The site on this Geobacteraceae response regulator receiver protein posed a mixed chemical problem. Exposed aromatic and aliphatic side chains lay beside charged residues and accessible backbone, so a nanobody had to cover a greasy surface while accommodating its polar neighbors.

Target sequence: MRSLIVDDDDIGRLMLATFLEDFGPCDQAENGQQALDLIDAATAEGNSYNLICLDIVMPVMDGTTTLRGIRERDQKQGGRTKVFMISACSSPEDIQDAFFEGDCDDYVVKPFQREAVSQMLQRHKLI

Starting nanobody: QVQLQESGGGLVQAGGSLRLSCAASGTSISDFVVGWYRQAPGKERELVAGIFSDGATAYADSVKSRFTISRDNAKNTVYLQMNSLKPEDTAVYYCAAVNLAGDRKLYWGQGTQVTVSS

Predicted complex (target, then binder):
């Protein structure tokens, strides 16, 4: 598994990276633009990310805009990257999106727990 | 075949409490996002509370602090504890569930009536 974490929160990003590194290489970005640049570089190398964990609220380029950029790239390549949205606070909108409108594949809610992350990876057949 | 069955509705005095149950069959509910919706006469169905598979919860502002959603994966059941009930809580309550890692199909229960008298 090759993963990318996109989160401007240094502590949360490092913690989740520590969990994901048990399962393969994990790259980090602090905003959506850095993320898209890394995604493009990985694609050019022929070693695209299997999983992107993407924070909803970020400076420079937010999670919603970044997700749109990811899906545009997926469409050009004929694939679908697994994208888990990182939520700092479960909201009714997150539940509604899970039921009806979510363009992401799942949600990871802070604070992160190693076992919960591992189980989510297993459910999505990433490990 | 996944099926959801609500129970625990009924008539209750204002200020009282009820506990709704959503029992699932045909699959384990442990991996599902589960929510409670309600629909009052003449109104659209609205989300009341939800719980993610990792246990994180969310509530509509109108029920926050009065209602508590919980899951018991051993019983394959999700609960809605409703305290300090008000007449405006009167509605049919529906359980909904989706497995985001599965087929992503939205399953609905048939609903249970809650009536709060003044």
């Amino acid at each position: 598994m090759r993963s990318l974490i996109v989160d401007d929160d240094d502590i949360g990003r490092l913690m989740l990276a520590t969990f994901l590194e048990d399962f393969g290489p994990c790259d980090q970005a602090e905003n959506g633009q850095q993320a898209l640049d890394l995604i493009d570089a990985a694609t050019a190398e022929g070693n695209s990310y299997n999983l992107i964990c993407l924070d909803i609220v970020m400076p420079v380029m937010d999670g919603t805009t970044t997700l749109r950029g990811i899906r545009e790239r997926d469409q050009k390549q004929g694939g679908r990257t697994k994208v888990f949205m990182i939520s700092a606070c479960s909201s009714p909108e997150d539940i509604q999106d899970a039921f009806f409108e979510g363009d992401c594949d799942d949600y990871v809610v802070k604070p992160f727990q190693r076992e919960a992350v591992s189980q989510m990876l297993q459910r999505h057949k990433l490990i | 075949q996944v099926q959801l069955q609500e129970s625990g509705g009924g008539l209750v005095q204002a200020g009282g409490s009820l506990r709704l149950s959503c029992a699932a069959s045909g699959t384990s509910i442990s991996d599902f996002v589960v929510g409670w919706y309600r629909q009052a006469p003449g109104k659209e169905r609205e989300l009341v509370a939800g719980i993610f598979s990792d246990g994180a919860t969310a509530y509509a502002d109108s029920v926050k602090s009065r209602f508590t959603i919980s899951r018991d994966n051993a019983k394959n059941t999700v609960y809605l504890q409703m305290n300090s009930l008000k007449p405006e809580d009167t509605a049919v309550y529906y359980c909904a569930a989706v497995n985001l890692a599965g087929d992503r199909k939205l399953y609905w229960g048939q609903g249970t009536q809650v009536t709060v008298s003044s």

Every structure and outcome here was computed, and none was confirmed by experiment. Residues are numbered sequentially along each chain, without an antibody numbering scheme. Each trial modified the incumbent, the best design up to that point, and was judged against it.

## Trial 1: A58Q+V98L

Binder A58, in CDR2, rested against target S90, S91 and P92, while V98, in CDR3, touched target F99. The A58Q+V98L variant showed sharply reduced predicted binding and was dropped. No reliable complex emerged. Both replacements were larger, so crowding was plausible, but neither could be singled out.

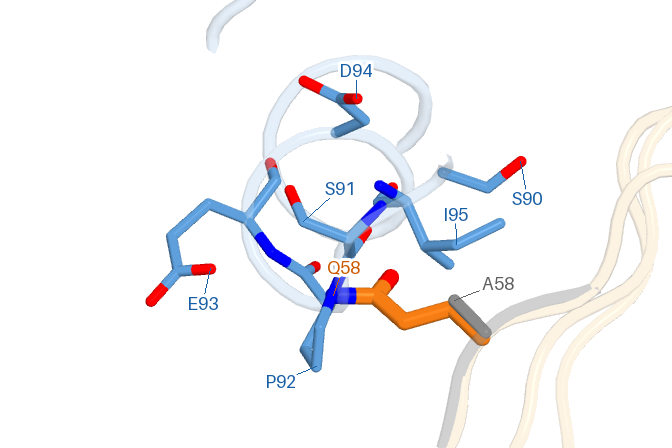
A58Q overlaid on the earlier pose, with the old side chain gray, the new one orange and target S90 through I95 blue. In every panel, a dashed line is a polar contact in that particular model; some don't hold up in repeat predictions, and the text doesn't count them.

## Trial 2: V33L+L106I

Binder V33, in CDR1, touched target A98 and F99, and L106, in CDR3, lay against target F99 and F100. Together, V33L+L106I favored predicted binding, and this design became the incumbent.

L33 kept both partners and also reached target I95, while I106 retained the two phenylalanines. Elsewhere, binder R104 gained a hydrogen bond to the target A98 backbone, and a few packing contacts came or went. The longer leucine may have filled the hydrophobic patch better, although the credit belonged to the pair.

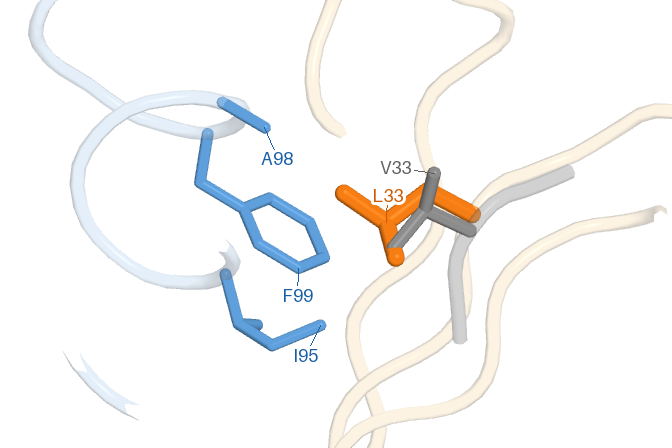
V33L beside target I95, A98 and F99.

## Trial 3: A101Y

The binder's small A101, in CDR3, sat against target R123 and H124. I'd call A101Y a loser for predicted binding, and alanine stayed. Tyrosine touched the same two residues, but binder S53 lost its hydrogen bond to target R123, and packing shifted elsewhere. Making room for the ring may have nudged the whole nanobody.

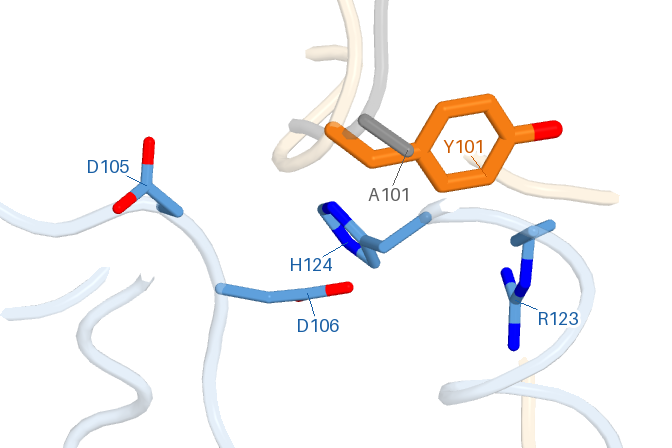
A101Y with target D105, D106, R123 and H124.

## Trial 4: A101L

Leucine next replaced the same binder alanine beside target R123 and H124. By the prediction, A101L was likely a major setback, and it was discarded. The nanobody could not be placed with confidence. This polar edge seemed to prefer a small residue, though size alone could not explain why leucine fared worse than tyrosine.

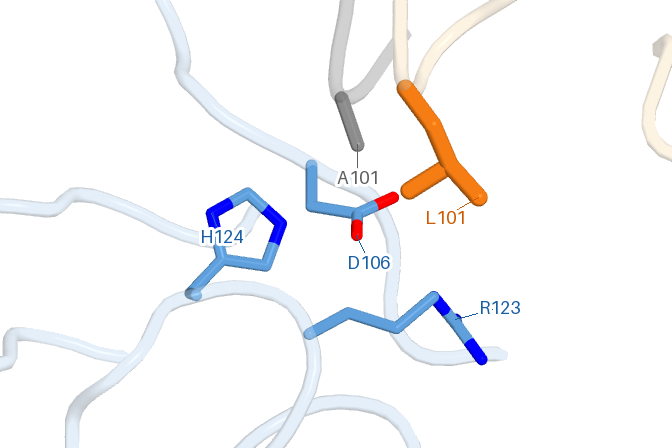
A101L with target D106, R123 and H124.

## Trial 5: L33N+G35L

In the binder's CDR1, L33 covered target I95, A98 and F99, while G35 only grazed F99. The L33N+G35L variant showed much weaker computed binding, leaving the incumbent in place. There was no dependable structure to inspect. Asparagine may have put an unsatisfied amide against a greasy surface, or leucine may have needed room that glycine never occupied.

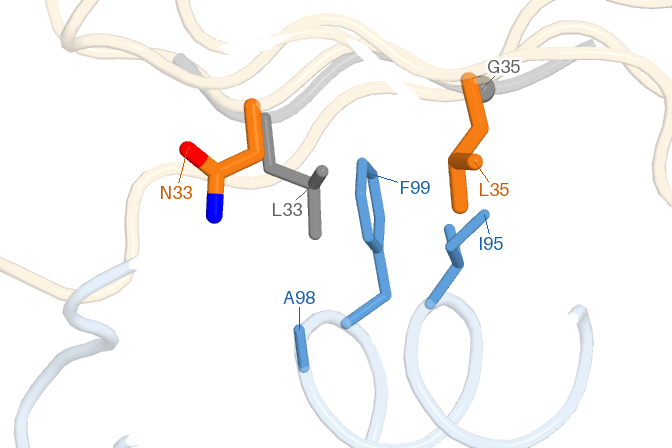
L33N+G35L near target I95, A98 and F99.

## Trial 6: V98Y

Binder V98 was one of several side chains gathered around target F99. V98Y within CDR3 strongly disfavored modelled binding, so valine was retained. No convincing bound arrangement appeared. The space beside F99 probably suited a compact side chain, a reading also consistent with the paired V98L change in trial 1.

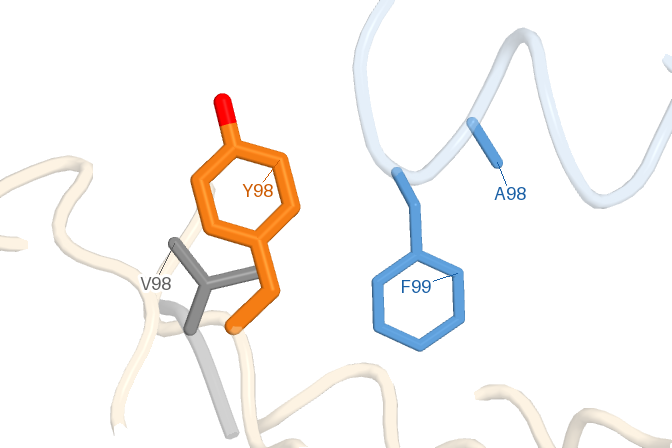
V98Y next to target A98 and F99.

## Trial 7: L33S+I106M

Binder L33 contacted target I95, A98 and F99, and binder I106 met F99 and F100. I'd call L33S+I106M a heavy loser for predicted binding, and neither change was kept. The binding geometry was left uncertain. Serine would offer far less nonpolar surface, and flexible methionine might fit less snugly than isoleucine, but their effects could not be separated.

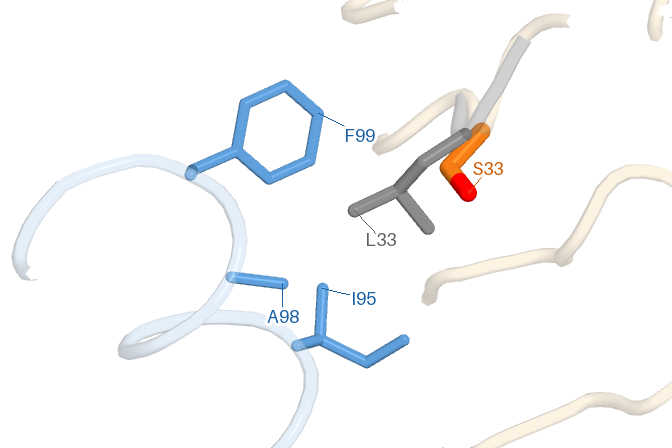
L33S superimposed on the earlier pose, with target I95, A98 and F99.

## Trial 8: L100R

Binder L100, in CDR3, leaned on target A98 and D106. L100R was likely an improvement in binding, according to the prediction, and it joined V33L+L106I in the incumbent.

Arginine donated hydrogen bonds to the backbone of target A98, E101 and C104 while lying against D106 and Y107. Binder F52 also traded target Y107 for C89, A98 and V109. Carbonyl oxygens at the end of a helix often lack partners within it, and arginine's broad guanidinium group probably satisfied several at once, which a leucine side chain cannot do.

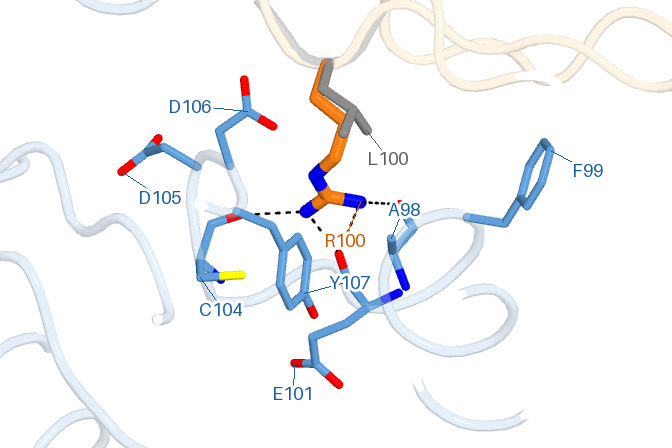
L100R among target A98, E101, C104, D106 and Y107.

## Trial 9: A97L

Binder A97, at the base of CDR3, made only glancing contact with target F99. The A97L variant showed greatly reduced binding in the model and was set aside. With no trustworthy complex, the contacts offered no explanation. Leucine may have disturbed the nanobody's own packing beneath the loop.

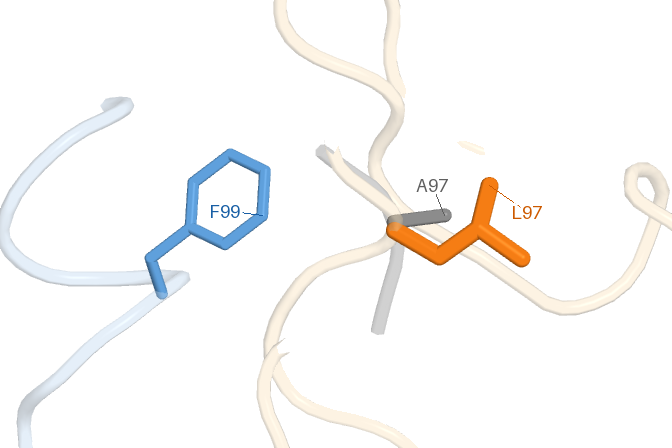
A97L overlaid on the earlier pose near target F99.

## Trial 10: L33Y

This time binder L33 changed alone, bringing an aromatic ring to its place against target I95, A98 and F99. L33Y strongly disfavored predicted binding, and leucine remained.

Tyrosine kept A98 and F99 and reached further, hydrogen bonding to target D106 and the Y107 backbone. However, it gave up I95, and binder A58 and R100 lost some packing. The new bonds apparently did not repay the poorer fit, perhaps because polar groups must shed water before they can pair.

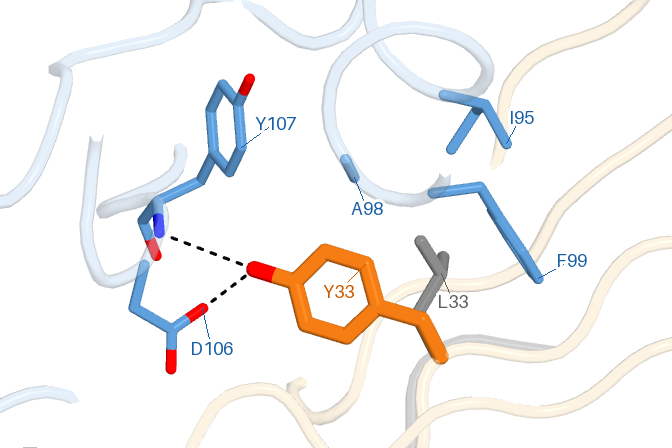
L33Y with target I95, A98, F99, D106 and Y107.

## Trial 11: D54S

Binder D54, in CDR2, only brushed target V109, Q113 and A116. I'd call D54S neutral for predicted binding, so the incumbent stood. Serine remained just as peripheral, and binder A56 slipped off target V109. The negative charge probably contributed little here.

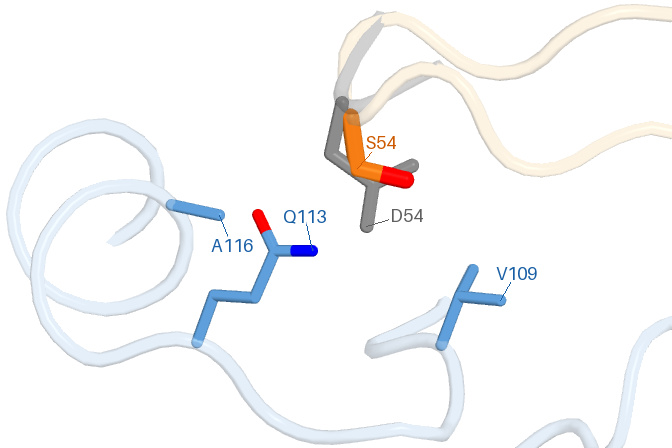
D54S near target V109, Q113 and A116.

## Trial 12: R100H

Binder R100 linked the backbone of target A98, E101 and C104. R100H was likely a large setback for computed binding and was not adopted. Histidine kept the A98 bond, added one to target D106 and still touched Y107, but lost E101 and C104. Its shorter side chain seemed unable to span the same carbonyls.

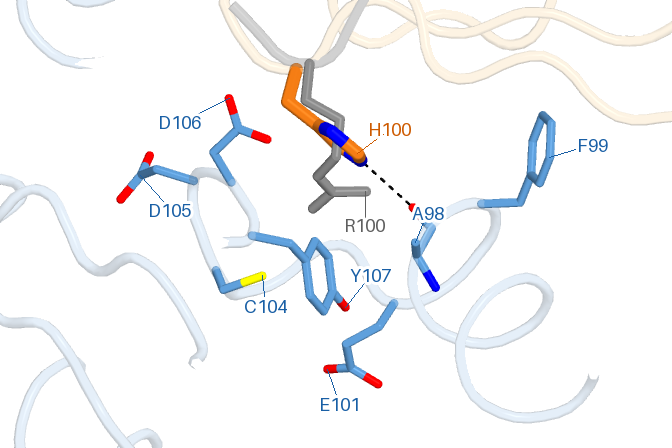
R100H with target A98, E101, C104, D106 and Y107.

## Trial 13: G35K+R104N

Binder G35 scarcely met target F99. Binder R104, in CDR3, hydrogen bonded to the backbone of target E101, G102 and C104, although it lay near the similarly charged target R80. The G35K+R104N variant showed far poorer predicted binding and went no further.

No credible docking resulted. Any relief from charge repulsion may have been outweighed by lost backbone bonds, or by forcing a charged lysine toward the phenylalanine.

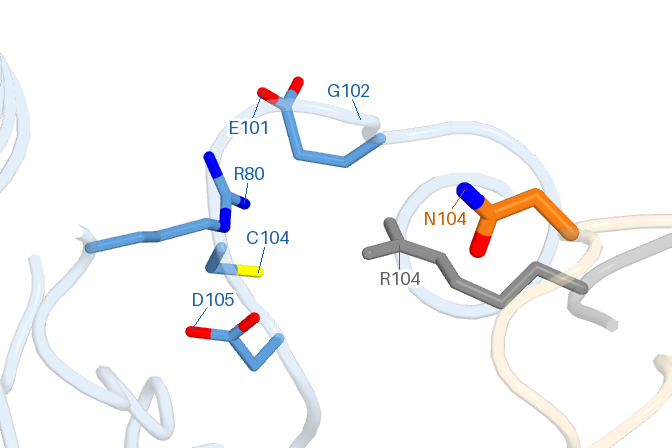
R104N superimposed on the earlier pose, with target R80, E101, G102, C104 and D105.

## Trial 14: A56G+I106D

Binder A56, in CDR2, touched target C89 and V109, while binder I106 covered target F99 and F100. A56G+I106D heavily disfavored modelled binding, and the incumbent carried on. The variant had no well-defined placement. Burying aspartate against two aromatic rings would be costly, though glycine's missing methyl group and extra flexibility could also have mattered.

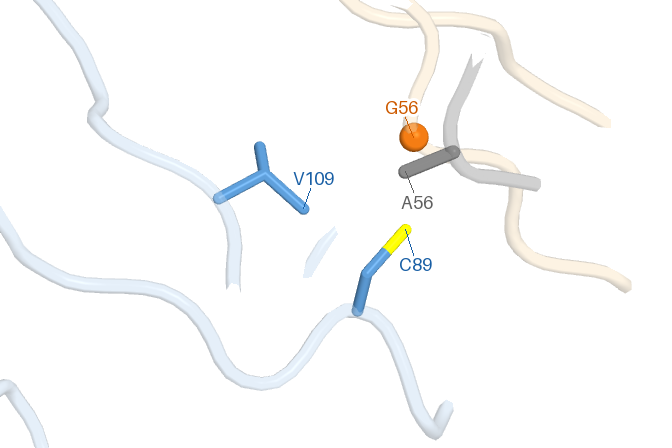
A56G beside target C89 and V109.

## Trial 15: R100K

Lysine preserved the positive charge of binder R100, which bonded to the backbone of target A98, E101 and C104. I'd call R100K a loser by a wide margin for predicted binding, and arginine stayed. Lysine reached A98 and E101 but lost the C104 bond and the contact with target Y107. Charge alone seemed insufficient without arginine's flat, wide array of donors.

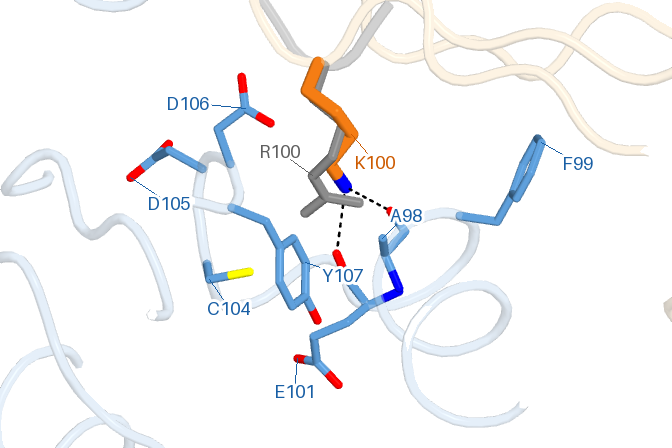
R100K among target A98, E101, C104, D106 and Y107.

## What this target wants

The best design came from trial 8 and carried V33L+L100R+L106I. Its predicted binding was far better than the starting nanobody's, and its interface was modelled with confidence.

Final sequence: QVQLQESGGGLVQAGGSLRLSCAASGTSISDFLVGWYRQAPGKERELVAGIFSDGATAYADSVKSRFTISRDNAKNTVYLQMNSLKPEDTAVYYCAAVNRAGDRKIYWGQGTQVTVSS

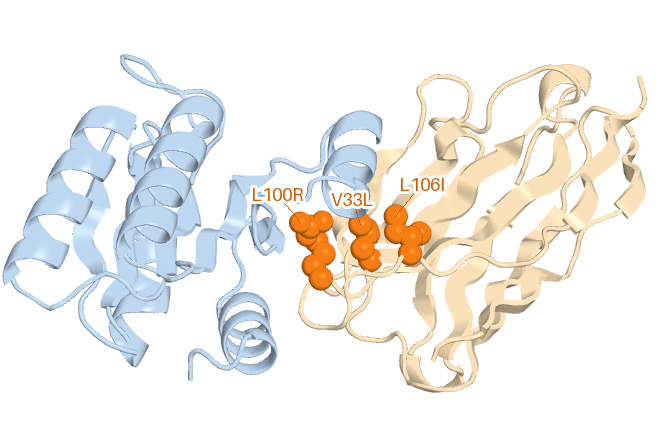
The whole final complex, with the target pale blue, the binder pale orange and the side chains changed by V33L+L100R+L106I as orange spheres.

The predictions favored modestly sized aliphatic side chains over target I95, A98, F99 and F100, supplied by binder L33, A96, V98 and I106. Binder L47, F52, A56 and A58 extended that nonpolar cover. At the adjoining backbone, they favored arginine at binder position 100 over leucine, histidine or lysine, with R104 adding bonds nearby. Binder D31 formed a salt bridge with target R123 and binder Y37 a hydrogen bond with target Q96, though neither position was varied.

On the binder, the predictions argued against tyrosine at 33 or 98 and against enlarging A97 or A101. Polar residues at 33, aspartate at 106 and large residues at 35 also looked risky, but were tried only in pairs. Overall, the modelled site preferred closely fitted hydrophobic side chains around target F99, bordered by long donors that could reach several backbone carbonyls.